# Mutating a nanobody against ribosomal protein bS20

The starting design is a 118-residue nanobody (VHH) that rests two of its loops, CDR2 and CDR3, against a helical surface of small ribosomal subunit protein bS20 from Chrysiogenaceae. Every structure here is a computed estimate, as is every gain, loss or tie in binding; none is measured.

Target sequence: MAHTSSARKRIRQSQKKHARNSYVKTTLRTFNKKFNKAVEAGDKEQVQTLFRQCQKKFSQAAAKGVIHKNTASRKVSRLAQAAKKVLVES

Starting binder sequence: EVQLQASGGGLVQPGGSLRLSCAASGITISEVTMSWYRQAPGKQREVVATIFTYGLIDYQDSVEGRFTISRDMAKNTVYLQMNSLKPEDTAVYFCNALDFTGRFVEYWGQGTQVTVSS

Predicted structure:
């Protein structure tokens, strides 16, 4: 029933999309890790810079459908609370 | 000088609606994290809704589905549309801005009272 040419095209497109999503997710983890290190060090300037970059990266990932927007929102909210503790409560 | 002017509070019956407004000056709302907080008598101030600079939105569980935060960039104003209001929503509501540009600074507006009673 299914045509093999259409099936092969669908598999190729799915593999490409999966690789792109994986790259984006790895990038998000890298930025999150850098942010956490800056928080642990009390490096206010880096915390400000990295939080702004994280907001952008998570928002872009949600817009591309790589992560669910509710997941992105909750993650950014947690990062914001951590940033606030360093920047306001220091 | 940064100012956040919150308005739109009032007395409303359960199930009613109110729209709060927070007019900002001295900052650009698209460049800061904007939040609504509330404080009920005898309780700690709690975050209700937050809109981040790139448009992600987070709600407190108890208001999700009933409250909607939004921004009007042309008016530099943040809104909180409150629907299906309940007596437990009675509180003073505060607008908050968290600015990550330049020096890190947190700004608070004056509160606006919301009272939901039968």
């Amino acid at each position: 029933m299914a045509h093999t040419s259409s099936a092969r095209k669908r598999i190729r497109q799915s593999q490409k999309k999966h690789a792109r999503n994986s790259y984006v997710k790895t990038t998000l983890r890298t930025f999150n890790k850098k942010f956490n290190k800056a928080v642990e060090a009390g490096d206010k300037e880096q915390v400000q810079t990295l939080f702004r970059q994280c907001q952008k990266k998570f928002s872009q990932a949600a817009a591309k459908g790589v992560i669910h927007k509710n997941t992105a929102s909750r993650k950014v909210s947690r990062l914001a609370q951590a940033a606030k503790k360093v920047l306001v409560e220091s | 000088e940064v100012q956040l002017q919150a308005s739109g509070g009032g007395l409303v019956q359960p199930g009613g609606s109110l729209r709060l407004s927070c007019a900002a000056s001295g900052i650009t709302i698209s460049e800061v994290t904007m939040s609504w907080y509330r404080q009920a008598p005898g309780k700690q101030r709690e975050v209700v809704a937050t809109i981040f600079t790139y448009g992600l939105i987070d709600y407190q569980d108890s208001v999700e589905g009933r409250f909607t935060i939004s921004r009007d960039m042309a008016k530099n104003t943040v809104y909180l549309q409150m629907n299906s209001l309940k007596p437990e929503d009675t509180a003073v509501y505060f607008c908050n801005a968290l600015d990550f540009t330049g020096r890190f600074v947190e700004y608070w507006g004056q509160g606006t009272q919301v009272t939901v009673s039968s």

Numbering runs sequentially along each chain and follows no antibody scheme. In CDR2, the binder's F52, Y54 and L56 cover a patch that includes the target's Q55, S59 and V76, while T53, I57 and D58 supply hydrogen bonds. In CDR3, the binder's F100 and F104 lean on the target's L87, and E106 forms a salt bridge with the target's K84. Each variant is built on, and compared with, the running best.

## Y54R

The binder's Y54 in CDR2 lies against the target's Q55, K56 and S59. What does Y54R do to recognition of the target?

Predicted recognition suffers badly, and the mutation is dropped. The variant has no reliable modelled pose. Arginine probably fits poorly because it trades a flat ring for a positive charge beside the target's K56.

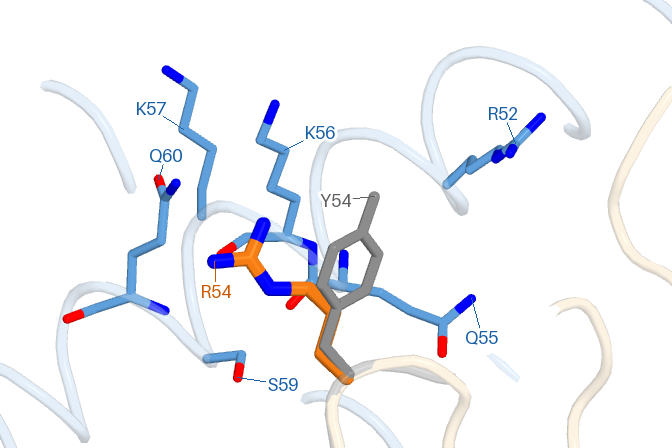
Y54R is laid onto the earlier design's pose near the target's Q55, K56 and S59, with the old side chain gray, the new one orange and target residues blue. Only one of the repeated predictions is pictured each time, with dashes for its possible hydrogen bonds; the text follows the consensus of the predictions, so the two can differ.

## T53A

The binder's T53 in CDR2 hydrogen-bonds to the target's Q55. Is the T53A variant worth pursuing for binding?

Yes, it is predicted to bind better and becomes the running best. A53 bonds to Q55 through its backbone, so the threonine hydroxyl appears dispensable. A smaller side chain may let the loop settle more comfortably.

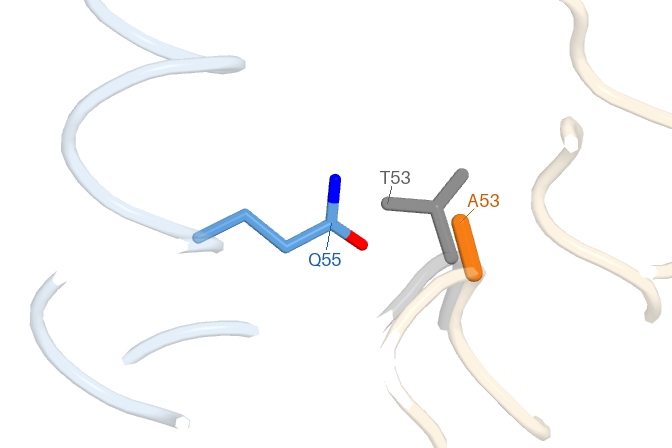
T53A is shown beside the target's Q55.

## L98Y

The binder's L98 in CDR3 rests on the target's K84. True or false: L98Y strengthens binding.

False; predicted binding weakens, and leucine stays. Tyrosine touches both K84 and V88 of the target, but amid other shifts the binder loses the salt bridge from E106 to K84 and the backbone bond from G102 to Q48. The larger ring may unsettle the surrounding loop.

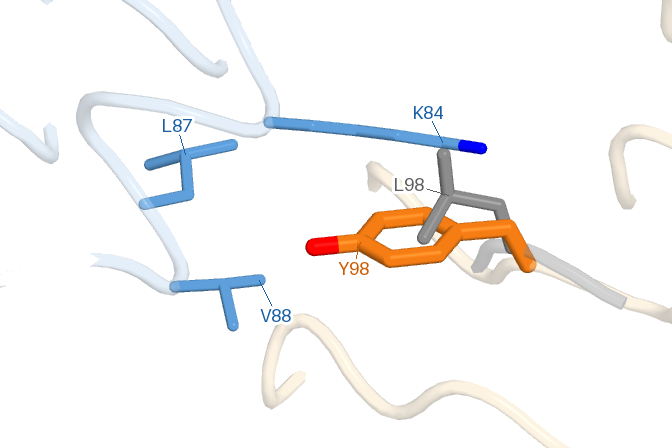
L98Y is shown with the target's K84, L87 and V88.

## E106D

The binder's E106 in CDR3 pairs its negative charge with the target's K84. Does the E106D variant outperform the running best?

No, it underperforms in the prediction and is set aside. Aspartate keeps the salt bridge, and the binder's F104 even gains contact with the target's Q48, so the contacts do not explain the decline. The shorter side chain may reach the lysine with poorer geometry.

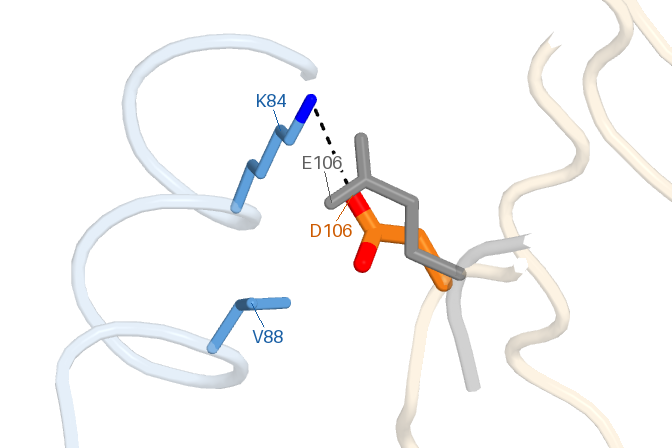
E106D is shown with the target's K84 and V88.

## L56P

The binder's L56 in CDR2 nestles among the target's F58, S59, A72, S73 and V76. How does L56P affect recognition?

Predicted recognition falls sharply, no dependable pose emerges, and leucine is kept. Proline lacks the reach to fill this largely nonpolar patch, and its constrained backbone may also distort the loop.

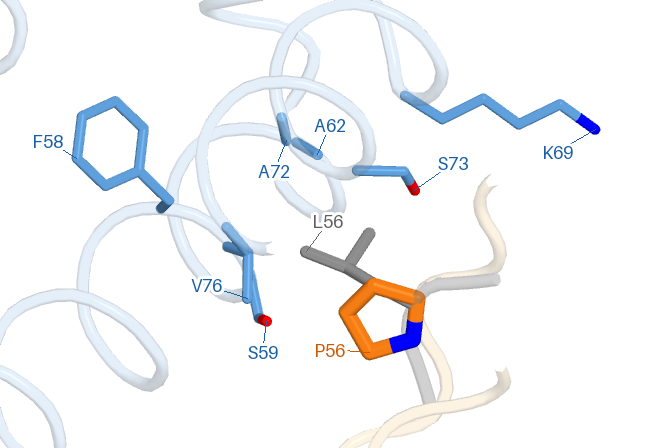
L56P is shown among the target's F58, S59, A72, S73 and V76.

## L56S

L56S puts a small, polar side chain in place of the same binder leucine, next to the target's F58, A72 and V76. Is this variant worth pursuing?

No, it is expected to bind far worse and is discarded. Again the model cannot place the binder with confidence. Serine imposes none of proline's backbone constraints, which points to lost hydrophobic filling as the shared problem.

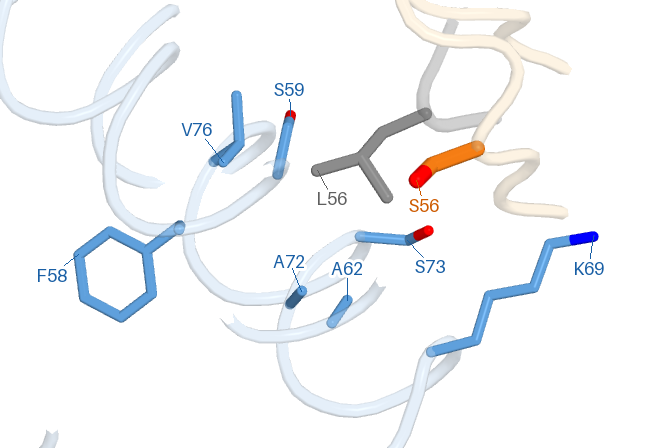
L56S is shown among the target's F58, S59, A72, S73 and V76.

## T33V

The binder's T33 in CDR1 only grazes the target's Q55. True or false: T33V strengthens binding.

True; predicted binding improves, and T33V joins T53A in the running best. V33 packs against the target's F51. Nearby, the binder's F52 exchanges contact with A80 for Q55, and Y54 gains a backbone bond to S59. Valine resembles threonine in shape but has a methyl in place of the hydroxyl, which probably suits an aromatic neighbor.

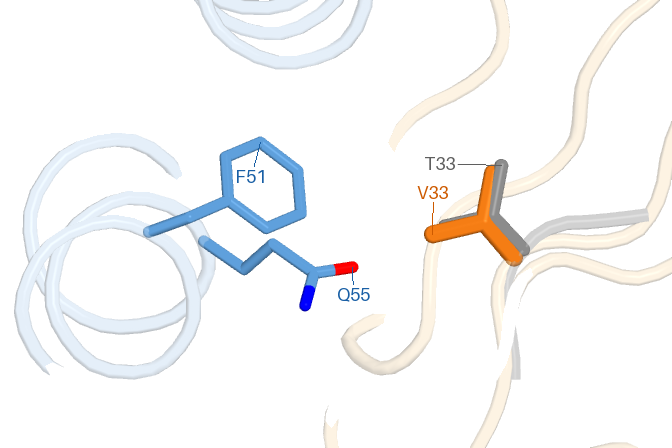
T33V is shown with the target's F51 and Q55.

## F104K

The binder's F104 in CDR3 lies on the target's K84, L87 and V88, and its backbone bonds to Q48. Does the F104K variant outperform the running best?

Yes, it is predicted to do so, and the mutation is carried forward. K104 itself makes no lasting contact with the target. Instead, the binder's framework residue Y37 gains a hydrogen bond to K84, and T101 gains a backbone bond to Q48, while the backbone bonds from Y54 to S59 and F100 to Q48 disappear. Removing the ring may let CDR3 reseat, though these mixed changes leave the cause uncertain.

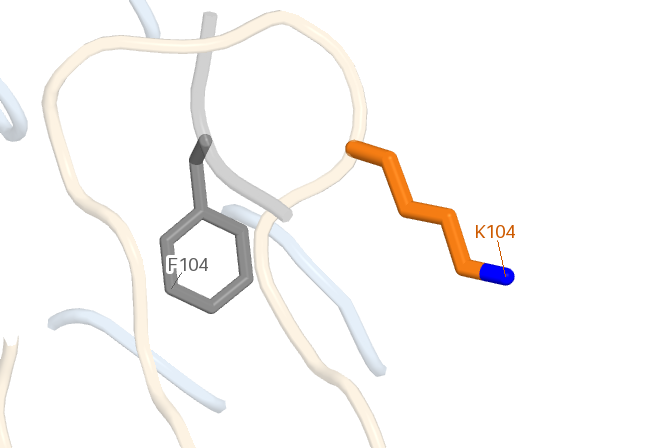
F104K is shown with the old binder laid onto the new pose and no target residue near enough to be drawn.

## L98Q

The binder's L98 still rests on the target's K84. What effect does L98Q have on recognition?

Predicted recognition is much poorer, with no trustworthy pose, so leucine remains. Since both polar glutamine and bulky tyrosine do worse, this position seems to need a medium-sized hydrophobic side chain, perhaps as much to support CDR3 as to touch the target.

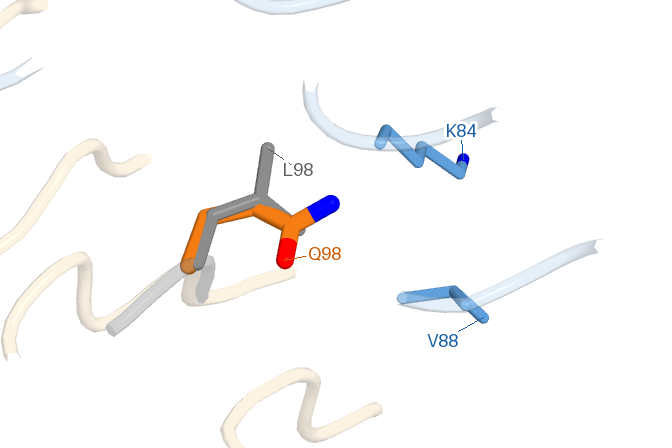
L98Q is laid onto the earlier design's pose beside the target's K84 and V88.

## F52S

The binder's F52 in CDR2 spans the target's F51, Q55, V76 and S77. Is the F52S variant worth pursuing?

Not for binding, which is predicted to stay about the same; phenylalanine is retained. Serine touches only Q55. Elsewhere, the binder's Y37 gains a bond to Q81 and F100 reaches A80, while T101 leaves R52. These adjustments may compensate, or the ring may contribute less than its footprint suggests.

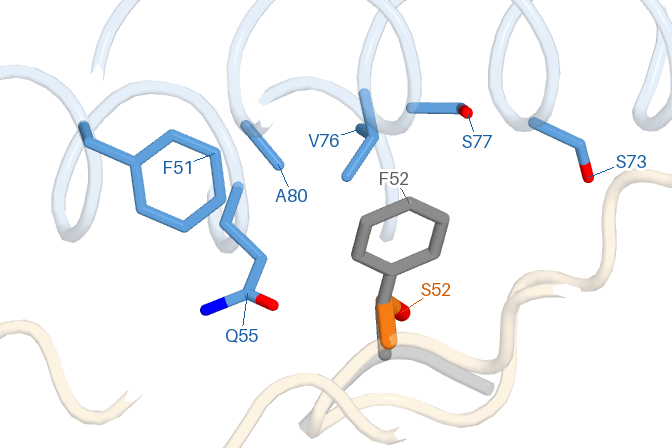
F52S is shown with the target's F51, Q55, V76 and S77.

## D58T

The binder's D58 in CDR2 touches the target's S73 and S77 and hydrogen-bonds to the latter. True or false: D58T strengthens binding.

False; predicted binding is essentially unchanged, and the mutation is not adopted. Threonine keeps only the contact with S73. The bond to S77 apparently adds little, perhaps because water can satisfy the same groups.

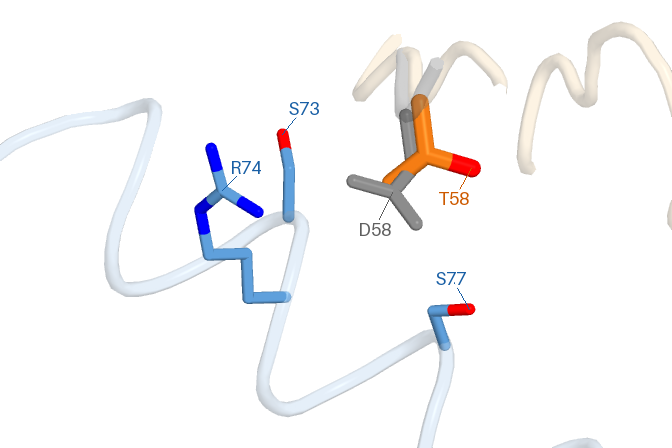
D58T is shown with the target's S73, R74 and S77.

## F100I

The binder's F100 in CDR3 presses on the target's F51, A83 and L87, with a backbone bond to R52. Does the F100I variant outperform the running best?

No, its predicted binding is weaker, so F100 stays. Isoleucine still touches F51 and L87 but misses A83. It now packs against Q48, its backbone bond moves there too, and the binder's T101 loses its own bond to that residue. A shorter, branched side chain probably covers this hydrophobic patch less well than a ring.

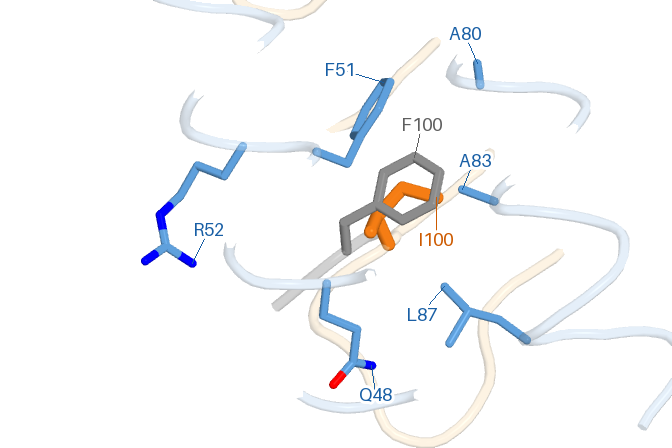
F100I is shown with the target's Q48, F51, R52, A83 and L87.

## F100V

F100V replaces the same binder ring, which sits on the target's F51, A83 and L87, with valine. What happens to recognition?

It suffers greatly in the prediction, and the variant is dropped. Like isoleucine, valine keeps F51 and L87, misses A83 and makes a backbone bond to Q48, but it does not pack against Q48. The decline from phenylalanine to isoleucine to valine suggests that size matters here as well as hydrophobicity.

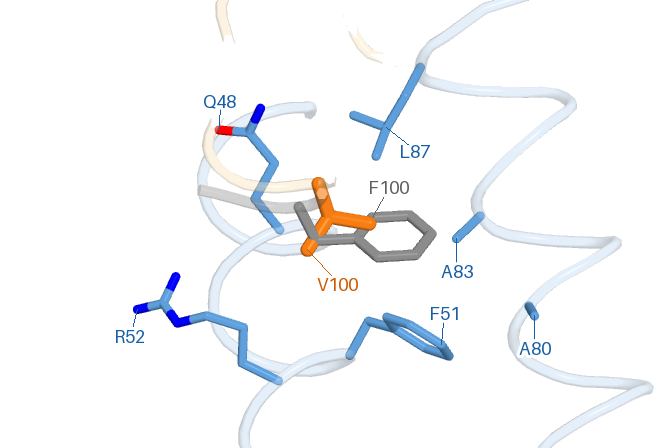
F100V is shown with the target's Q48, F51, R52, A83 and L87.

## I57L

The binder's I57 in CDR2 hydrogen-bonds through its backbone to the target's S73. Is the I57L variant worth pursuing?

Not for binding; the prediction is about level, and isoleucine stays. Leucine makes the same bond, although the binder's F52 slips off F51 and L56 off V76. A backbone contact plausibly survives a swap between such similar side chains.

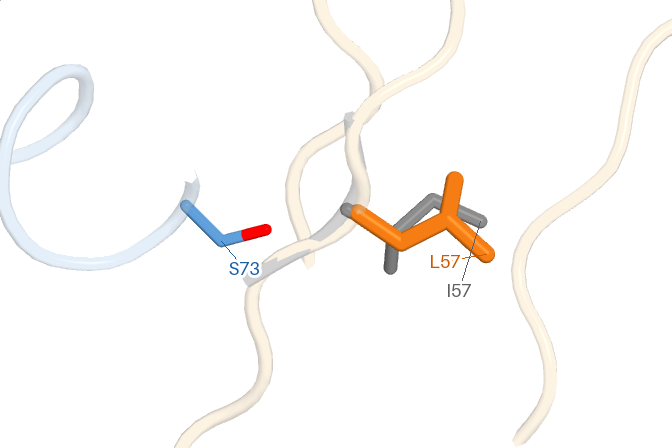
I57L is shown beside the target's S73.

## G102V

The binder's G102 in CDR3 makes a backbone bond to the target's Q48. True or false: G102V strengthens binding.

False; computed binding hardly changes, and glycine is kept. V102 preserves the bond, while a neighboring one to Q48 passes from the binder's T101 to F100. The added side chain finds nothing on the target to pack against, which may explain the tie.

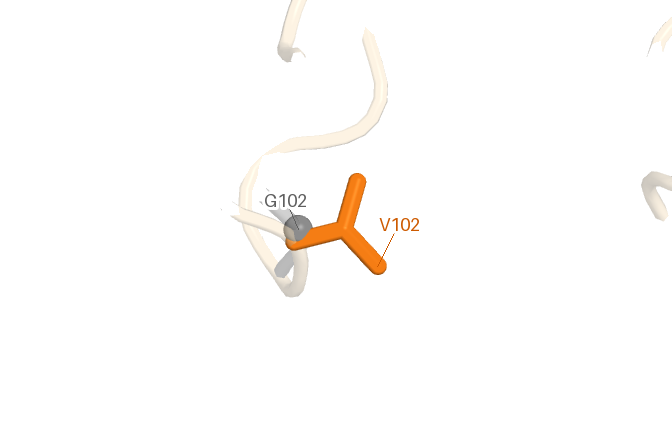
G102V is shown with no target residue near enough to be drawn.

## L56H

In the running best, the binder's L56 touches the target's S59, A72, S73 and V76. Does the L56H variant outperform it?

No, it is predicted to fall far short and is set aside. Histidine hydrogen-bonds to S59 and S73 but loses A72 and V76, and the binder's F52 leaves F51 and Q55. As with proline and serine, the likely problem is lost nonpolar packing, which the new bonds do not repay.

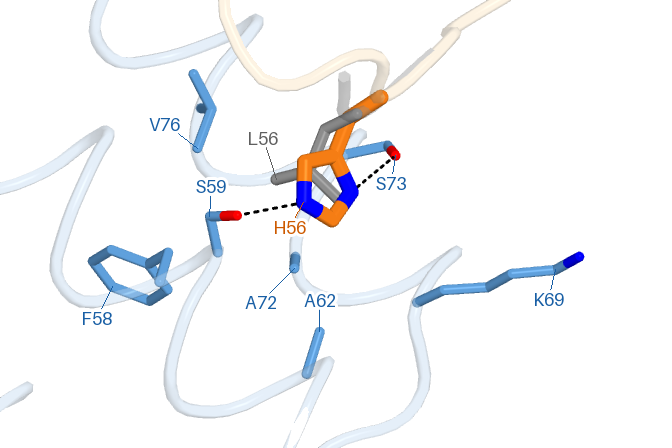
L56H is shown among the target's S59, A72, S73 and V76.

## F52H

The binder's F52 still lies across the target's F51, Q55, V76 and S77. How does F52H affect recognition?

Predicted recognition looks essentially the same, so the running best stands. Histidine keeps V76 and S77 and adds a hydrogen bond to S77, but gives up F51 and Q55. The binder's Y37 also loses its bond to K84. Together with F52S, this suggests a position tolerant of both size and polarity.

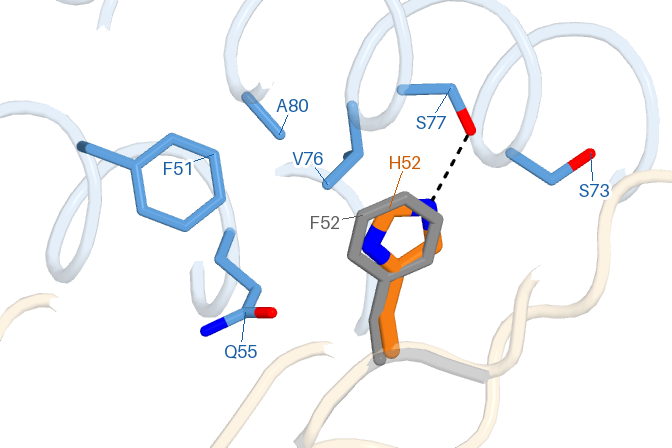
F52H is shown with the target's F51, Q55, V76 and S77.

## The resulting design

The best design overall carries T33V, T53A and F104K. It is predicted to bind far better than the starting design, and its interface is modelled with confidence.

Final binder sequence: EVQLQASGGGLVQPGGSLRLSCAASGITISEVVMSWYRQAPGKQREVVATIFAYGLIDYQDSVEGRFTISRDMAKNTVYLQMNSLKPEDTAVYFCNALDFTGRKVEYWGQGTQVTVSS

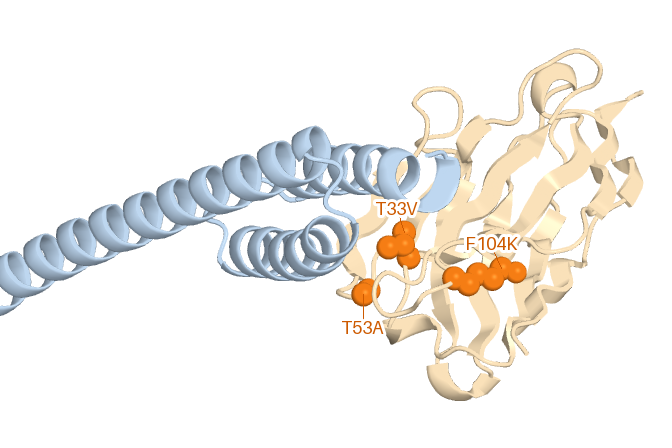
The final complex shows the target in pale blue, the binder in pale orange and the side chains that differ from the start as orange spheres.

## What this target wants from a binder

The predictions favor well-fitted hydrophobic side chains on two patches. The binder needs leucine at position 56, against the target's A72 and V76, and a large ring at 100, against the target's F51, A83 and L87. They also favor keeping the binder's Y54 beside the target's K56, and its L98 and E106 beside the target's K84, where glutamate does better than aspartate.

The predicted gains come from a small nonpolar valine at binder position 33, alanine at 53, and lysine in place of the ring at 104. Binder positions 52, 57, 58 and 102 tolerate the substitutions tried without benefiting from them.

The changes to avoid, on these predictions, are arginine at 54, proline or polar residues at 56, tyrosine or glutamine at 98, and smaller branched side chains at 100. Extra hydrogen bonds are not expected to make up for losing a hydrophobic anchor.